# Substitutions in a minibinder against an ImmA/IrrE family metallo-endopeptidase

The target is an ImmA/IrrE family metallo-endopeptidase from Campylobacterales.

Target sequence: MYSPDYVKATNIAADLLLTIPNIKSGRPINFKAILDNQGIIVKIVPELPVEAQLDPVEKIIKIRQDNMPIQRKFFSIAHELGHWFLHSRDKIRNRYSNCDGDYYFEEQEANAFAAELLMPFNEVAKCIMWGYSVMDLMDRFNVSFEFASIRYDFVSNGIY

Starting binder sequence: GKAARKILARIQRELDPELAKTFKRASEKVLEKIEKNGIKPKNPEEIAKLEKEVKEEAKKLRKAKKKGDEAAVERIEQRIRRTLQYILFALRQ

Here is the predicted structure of the unmutated complex.
């Protein structure tokens, strides 16, 4: 695969929002509904050398304990769920070098999955049409300013 | 720009009138940025693939509308919107 499949990644996230009971219990997203449905446990660990890691064999998402805002940890969880739904589950993901282009494409796909899961394009578009600012999006979806800003620009320059 | 305009026009013809109008507005914004910044599409094969997907989904949408399957109509319309979004994104790359 020589390029990320953004459409596939976002369609899978969108289908997830429609099919798992109680996953979208209002906004922000209900991570517990997804995690319970999939049998995945999230653990906060003090000395993880990377920000987040998925162990698909044990069904554990490890999140590094640090001083970053909780909203960034939510993005990390969504990103690792992207790997779970989109990518191979037969390998323990680790911190091994990923200069390989395939790893880069998988990271972009997981980011697109997370973006759709946390801030669905059509819902964000409606918010913008109703006059929401970036700050309003942060509150509505419980996401960081940085992510809300990126998503705002992406949606504002697209179809709605 | 002329190549991007032709692609967008072909895609627009596949869409229901309401969505076509919305896509036309978004397309003009992207074309302005392409012309202002001298951007050329870097992945024309990806854009062609996405165009084909729009055509296939548009056909499914028309079929779902004839059947009155409102859930399918909504799902397919949202898939088309996401595909159109990534076409516009790819044209800006």
């Amino acid at each position: 695969m020589y390029s990320p499949d953004y459409v596939k990644a976002t369609n899978i996230a969108a289908d997830l929002l429609l099919t798992i009971p109680n996953i979208k219990s209002g906004r922000p997203i209900n991570f517990k509904a997804i995690l319970d449905n999939q049998g995945i446990i999230v653990k906060i660990v003090p000395e993880l050398p990377v920000e987040a890691q998925l162990d698909p064999v044990e069904k554990i998402i490890k999140i590094r304990q640090d001083n970053m805002p909780i909203q960034r940890k939510f993005f990390s969880i969504a990103h690792e769920l992207g790997h779970w739904f989109l990518h191979s589950r037969d390998k323990i993901r680790n911190r091994y070098s990923n200069c390989d282009g395939d790893y880069y494409f998988e990271e972009q796909e997981a980011n697109a999955f997370a973006a759709e899961l946390l801030m669905p394009f059509n819902e964000v578009a409606k918010c913008i049409m109703w006059g929401y600012s970036v700050m309003d999006l942060m509150d509505r979806f419980n996401v960081s300013f940085e992510f809300a800003s990126i998503r705002y620009d992406f949606v504002s320059n697209g179809i709605y | 720009g002329k190549a991007a305009r032709k692609i967008l026009a072909r895609i627009q013809r596949e869409l229901d009138p309401e969505l076509a109008k919305t896509f036309k507005r978004a397309s003009e914004k992207v074309l302005e940025k392409i012309e202002k910044n001298g951007i050329k599409p870097k992945n024309p094969e990806e854009i062609a693939k996405l165009e084909k997907e729009v055509k296939e989904e548009a056909k499914k949408l028309r079929k779902a509308k004839k059947k009155g399957d409102e859930a399918a109509v909504e799902r397919i319309e949202q898939r088309i919107r996401r595909t159109l979004q990534y076409i516009l994104f790819a044209l800006r790359q």

All structures and binding outcomes here are computed predictions, not experimental measurements.

## 1. Arg25→Phe/Ala26→Ile/Tyr86→Gln

In binder helix 2, Arg25 grazes target Tyr160, and Ala26 grazes target Gly158 and Ile159. Tyr86, in helix 4, lies against target Tyr6, Val7, Thr10 and Phe154. Compared with the starting design, predicted binding is far worse. No reliable bound arrangement emerges. Losing the well-packed ring may be responsible, but the three effects cannot be separated.

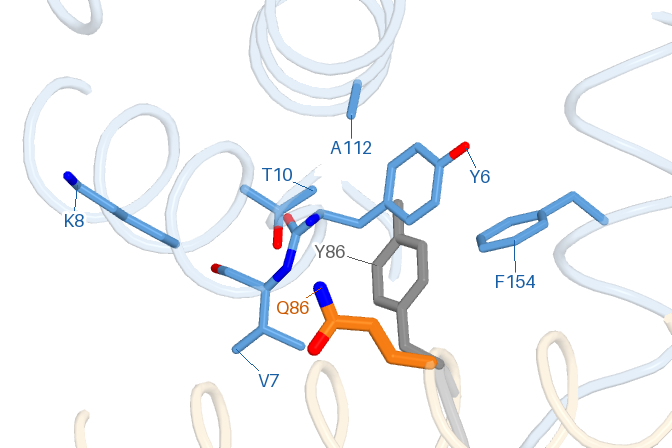
Tyr86→Gln overlaid on the earlier pose, with the old side chain gray, the new one orange, and target residues including Tyr6, Val7, Thr10 and Phe154 blue. In every panel, a dashed line is a polar contact in that particular model; the discussion ignores those that don't recur across predictions.

## 2. Arg82→Ser

Arg82, in binder helix 4, touches target Thr10 and hydrogen-bonds to target Asn11. The variant is predicted to engage the target less strongly than the starting design. Serine keeps the hydrogen bond but loses the packing, and binder Arg79 loses its salt bridge to target Asp15. New hydrogen bonds elsewhere apparently fail to compensate.

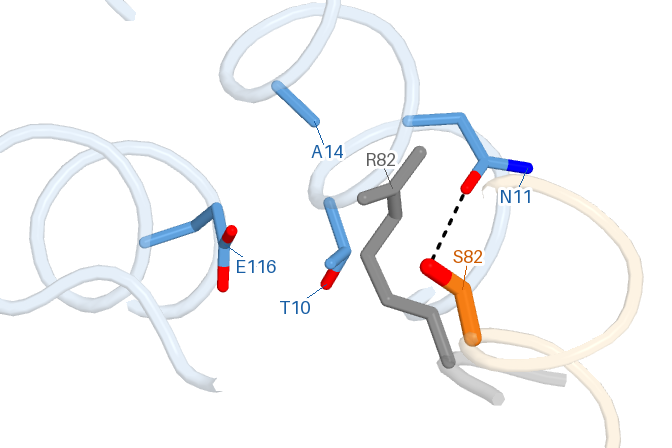
Arg82→Ser with target Thr10, Asn11, Ala14 and Glu116.

## 3. Arg79→Lys

Arg79, in binder helix 4, rests on target Asn11 and pairs with target Asp15. The computed effect on binding is unfavorable. Lysine keeps the positive charge but loses the salt bridge and only brushes Asn11, suggesting that arginine's reach and broad guanidinium group suit this site.

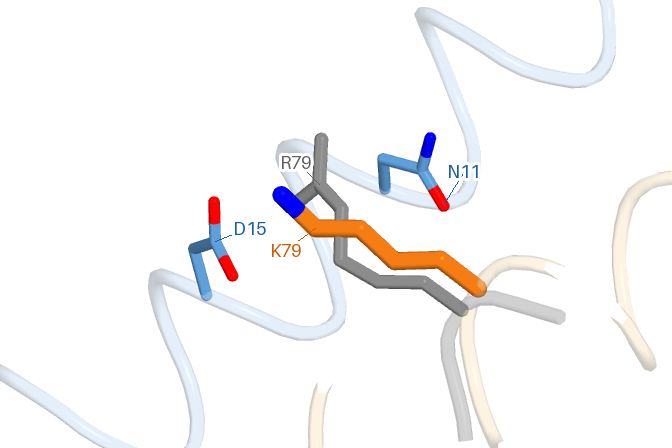
Arg79→Lys with target Asn11 and Asp15.

## 4. Arg81→Asn

Arg81, in binder helix 4, makes marginal contact with target Asn122, Ile159 and Tyr160. Per the model, asparagine here probably impairs recognition severely. It stays near Asn122 alone, and binder Gln85 loses its hydrogen bond to the target Ile159 backbone. A short polar side chain may be a poor neighbor for the target's hydrophobic C-terminal residues.

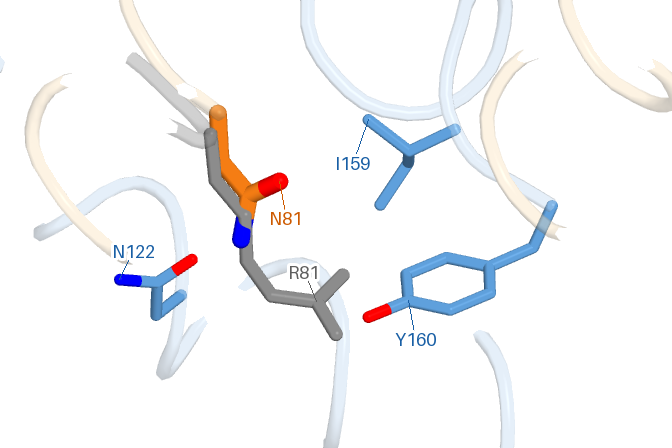
Arg81→Asn with target Asn122, Ile159 and Tyr160.

## 5. Ala90→Tyr

Ala90, in binder helix 4, has no persistent target contact. Against the starting design, the variant's predicted binding is better, making it the best design so far. Tyr90 meets target Tyr6, and binder Glu46 gains a hydrogen bond to target Ser3. The ring likely reaches aromatic surface that alanine leaves uncovered.

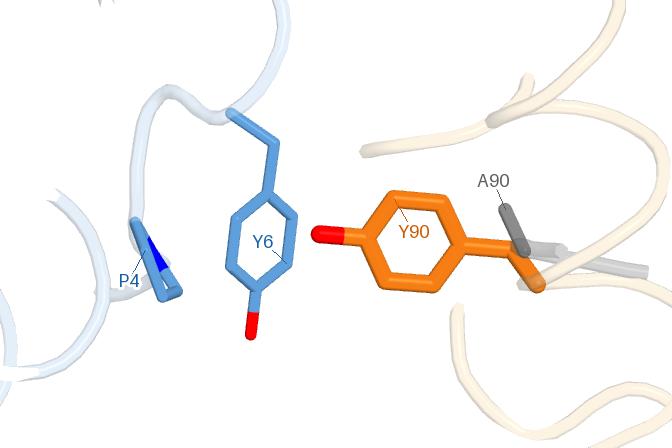
Ala90→Tyr with target Pro4 and Tyr6.

## 6. Arg81→Leu

Binder Arg81 now skims target Ile159 and Tyr160. The variant is predicted to engage the target more strongly than the best design so far, and Leu81 is carried forward. Leucine settles against Ile159, plausibly a better hydrophobic match. Binder Leu88 and Arg92 gain packing with target Gly158 and Asn157, respectively, while binder Thr22 and Tyr86 lose theirs with target Tyr160 and Thr10.

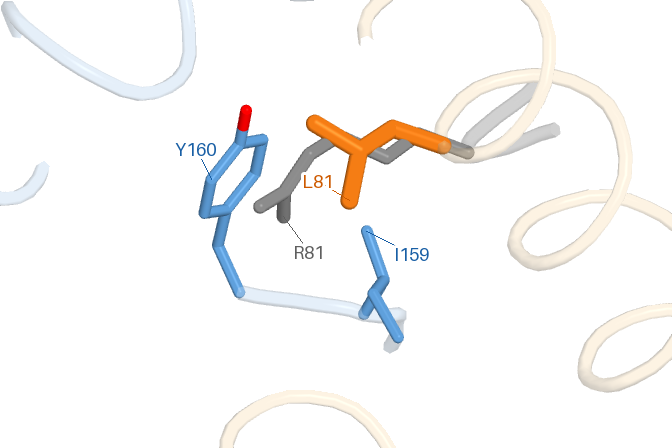
Arg81→Leu with target Ile159 and Tyr160.

## 7. Leu50→Met/Gln85→Leu/Arg92→Gln

Leu50, in binder helix 3, contacts target Val7. In helix 4, Gln85 sits against target Phe121, Phe154 and Gly158 and hydrogen-bonds to the target backbone at Phe154 and Ile159, as Arg92 does at Asn157. The computed effect on binding is strongly unfavorable. The binder can no longer be placed with confidence. Leucine cannot form glutamine's side-chain hydrogen bonds, which may contribute, although no substitution is isolated.

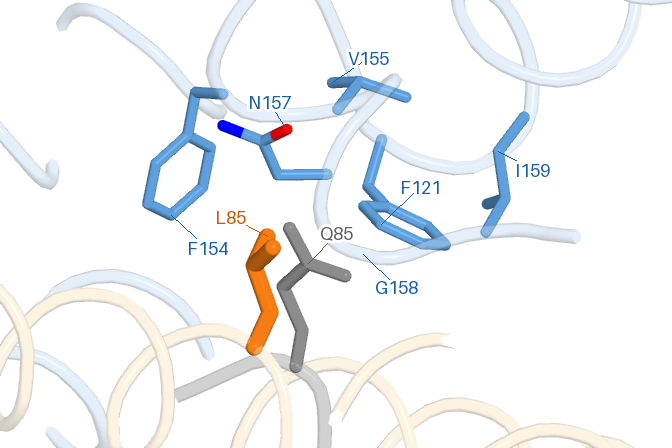
Gln85→Leu with target residues including Phe121, Phe154, Gly158 and Ile159.

## 8. Phe23→Met/Gln78→Lys/Gln85→Ile

Binder Phe23, in helix 2, contacts target Ile159, and Gln78, in helix 4, contacts target Asn122. Gln85 makes the packing and backbone bonds just described. Per the model, these substitutions probably weaken recognition greatly. No dependable complex results. Branched isoleucine may fit poorly beside the target backbone, though the other substitutions could also be responsible.

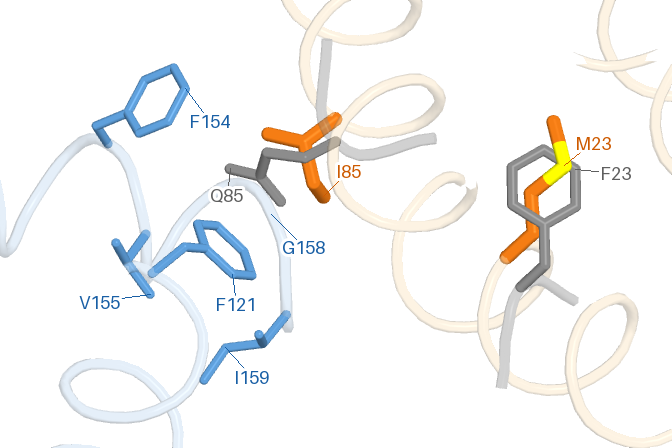
Gln85→Ile/Phe23→Met with target residues including Phe121, Phe154 and Ile159.

## 9. Ala3→Glu/Gln85→Ala/Tyr86→Phe

Ala3, in binder helix 1, has no stable target contact. Gln85 bonds to the target backbone, and Tyr86 covers target Tyr6, Val7 and Phe154. Relative to the best design so far, predicted binding is worse. Glu3 stays unengaged and Phe86 preserves the ring contacts. Ala85 retains target Phe121 and Phe154 without the hydrogen bonds, and binder Arg82 leaves target Thr10. These contacts do not identify which substitution is costly.

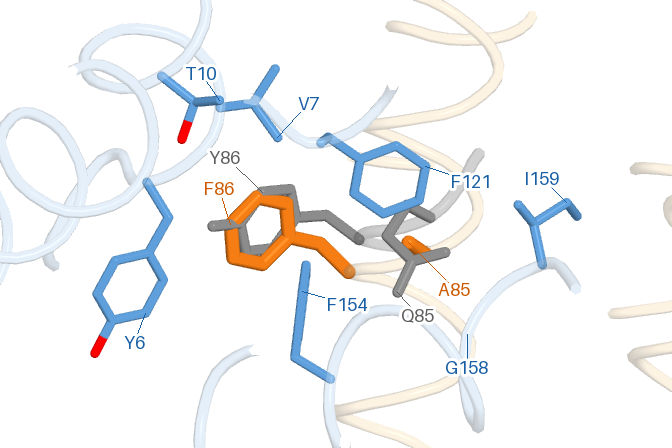
Gln85→Ala/Tyr86→Phe with target residues including Tyr6, Val7, Phe121 and Phe154.

## 10. Glu35→Gly

Glu35, in binder helix 2, makes no lasting target contact. The variant is predicted to bind about as strongly as the best design so far and is not retained. Glycine is likewise outside the interface, which probably explains the tolerance, although binder Arg75 loses contact with target Leu18.

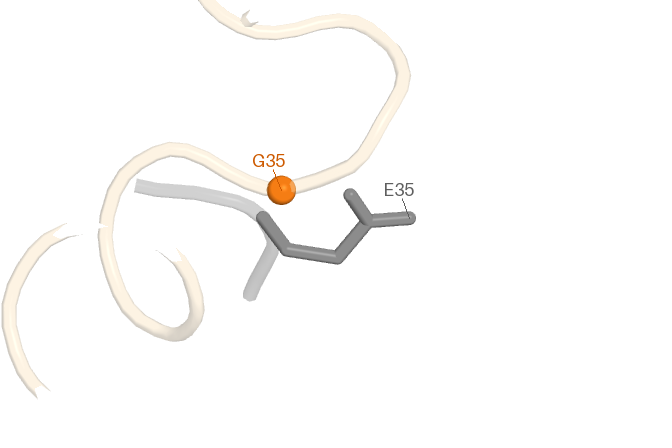
Glu35→Gly, with no target residue near enough to draw.

## 11. Pro44→Ile/Leu84→Asn/Gln85→Ala

Pro44, in binder helix 3, has no consistent target contact. In helix 4, Leu84 rests on target Ile159, and Gln85 bonds to the target backbone beside Phe121 and Phe154. The computed effect on binding is favorable, and all three substitutions are carried forward.

Neither Ile44 nor Asn84 steadily engages the target, while Ala85 still meets both phenylalanines. Binder Phe23 and Leu81 release target Ile159, and Arg82 leaves target Thr10. Instead, binder Arg25 hydrogen-bonds to the Ile159 backbone, and Ala26 lies against target Gly158 and Tyr160. The changes at 84 and 85 may let the target's C-terminus resettle along helix 2, but no single substitution can be credited.

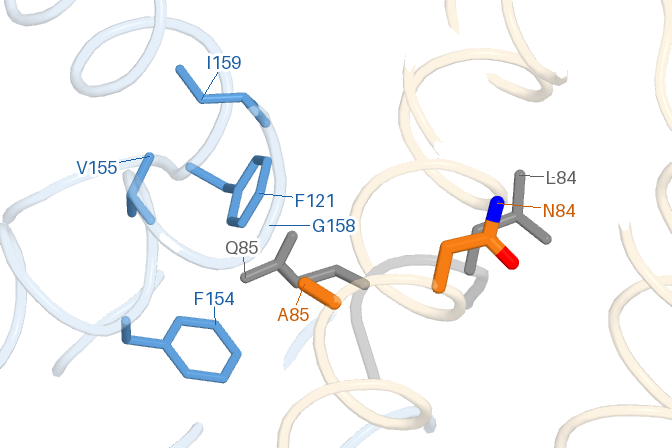
Gln85→Ala/Leu84→Asn with target residues including Phe121, Phe154, Gly158 and Ile159.

## 12. Lys29→Arg/Arg79→Lys/Tyr86→Phe

Lys29, in binder helix 2, grazes target Asn157 and Tyr160. Arg79 engages target Asn11 and Asp15, and Tyr86 covers target Tyr6, Val7, Thr10 and Phe154. Per the model, the combination probably impairs recognition. Arg29 reaches Tyr160 and Phe86 keeps the ring contacts, but the Asp15 salt bridge and binder Arg25's hydrogen bond disappear. Those losses may outweigh the added packing.

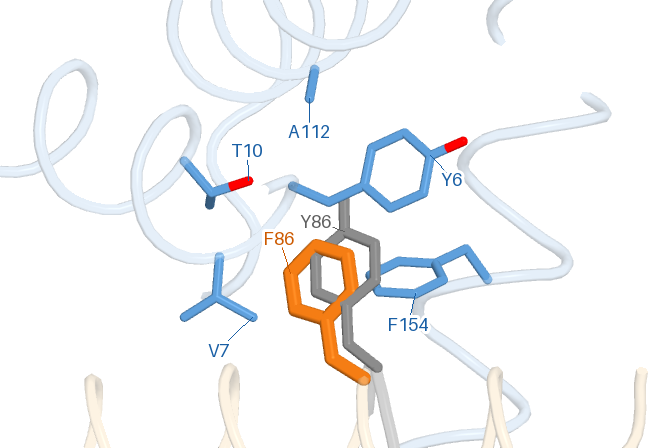
Tyr86→Phe with target Tyr6, Val7, Thr10, Ala112 and Phe154.

## 13. Gln78→Gly

Binder Gln78 leans on target Asn122. Compared with the best design so far, predicted binding is roughly equivalent, and glutamine stays. Glycine hardly reaches Asn122, suggesting that this contact contributes little.

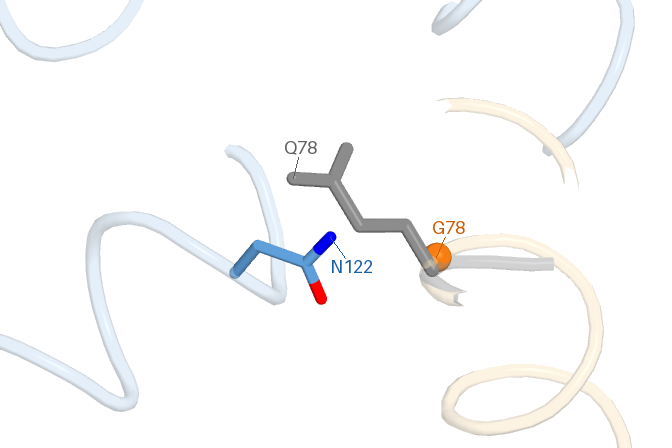
Gln78→Gly with target Asn122.

## 14. Gln78→Gly/Arg79→Lys/Tyr86→Phe

Binder Gln78 touches target Asn122, Arg79 pairs with target Asp15, and Tyr86 covers the patch around target Val7. The variant is predicted to engage the target about as strongly as the best design so far, which stands. Phe86 keeps its packing, but the Asp15 salt bridge is lost, and binder Glu46 leaves target Ser3 and nears the like-charged target Asp5. A new salt bridge from binder Glu74 to target Lys126 may offset these costs.

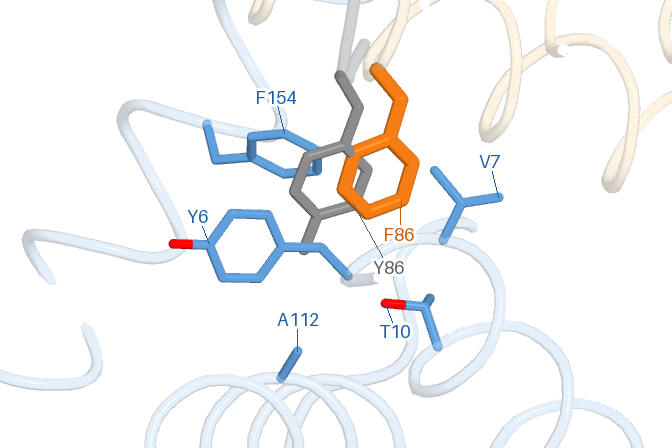
Tyr86→Phe amid target Tyr6, Val7, Thr10, Ala112 and Phe154.

## 15. Leu88→Val

Leu88, in binder helix 4, lightly contacts target Asn157 and Gly158. The computed effect on binding is strongly unfavorable. Valine brushes only Asn157. Binder Arg25 loses its hydrogen bond and Ala26 leaves target Gly158 and Ile159, while binder Leu19 and Thr22 gain contacts. Leucine may help position the target's C-terminus, and valine is also less suited to helices.

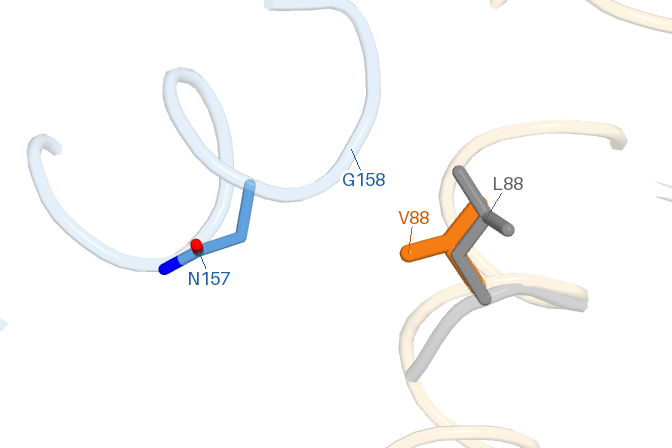
Leu88→Val with target Asn157 and Gly158.

## 16. Leu81→Lys

Binder Leu81 now only skims target Phe121. Per the model, lysine here probably impairs recognition. It grazes target Phe121 and Asn122, and binder Arg25 and Ala26 lose the same contacts as in variant 15. Its charge may disturb the seating of the target's hydrophobic C-terminal residues.

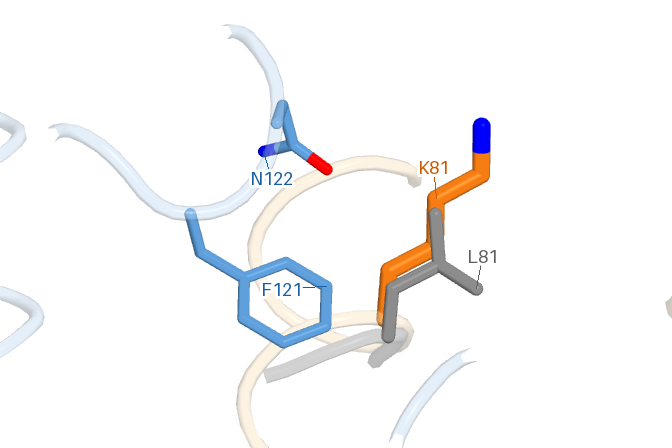
Leu81→Lys with target Phe121 and Asn122.

## Final design

The best design overall is variant 11, carrying Pro44→Ile/Arg81→Leu/Leu84→Asn/Gln85→Ala/Ala90→Tyr. Its predicted binding is far better than the starting design's, and its interface is confidently modelled.

Final binder sequence: GKAARKILARIQRELDPELAKTFKRASEKVLEKIEKNGIKPKNIEEIAKLEKEVKEEAKKLRKAKKKGDEAAVERIEQRILRTNAYILFYLRQ

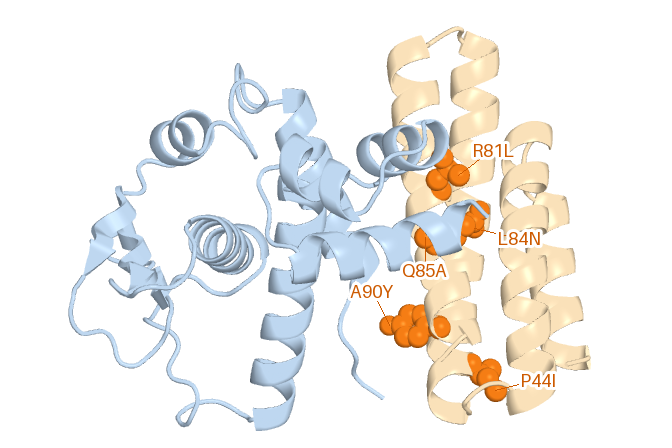
The final complex, with the target pale blue, the binder pale orange, and side chains that differ from the start as orange spheres.

## What the predictions favor

Binder helix 4 carries most of the interface. The predictions favor aromatic rings at 86 and 90 against target Tyr6, with 86 also covering target Val7, Thr10 and Phe154. They favor arginines at 79 and 82, which pair with target Asp15 and Glu116 in the final complex, and leucines at 81 and 88 despite their light contacts. Ala85 is favored together with Ile44 and Asn84, in an arrangement where binder Arg25 and Ala26 hold the target's C-terminus. Positions 35 and 78 tolerate glycine.

The predictions argue against serine at 82, asparagine or lysine at 81, and valine at 88. Lysine at 79 is unfavorable alone, though tolerated in one combination. Glutamine at 86 and leucine or isoleucine at 85 also appear worth avoiding, although that evidence comes only from combined substitutions.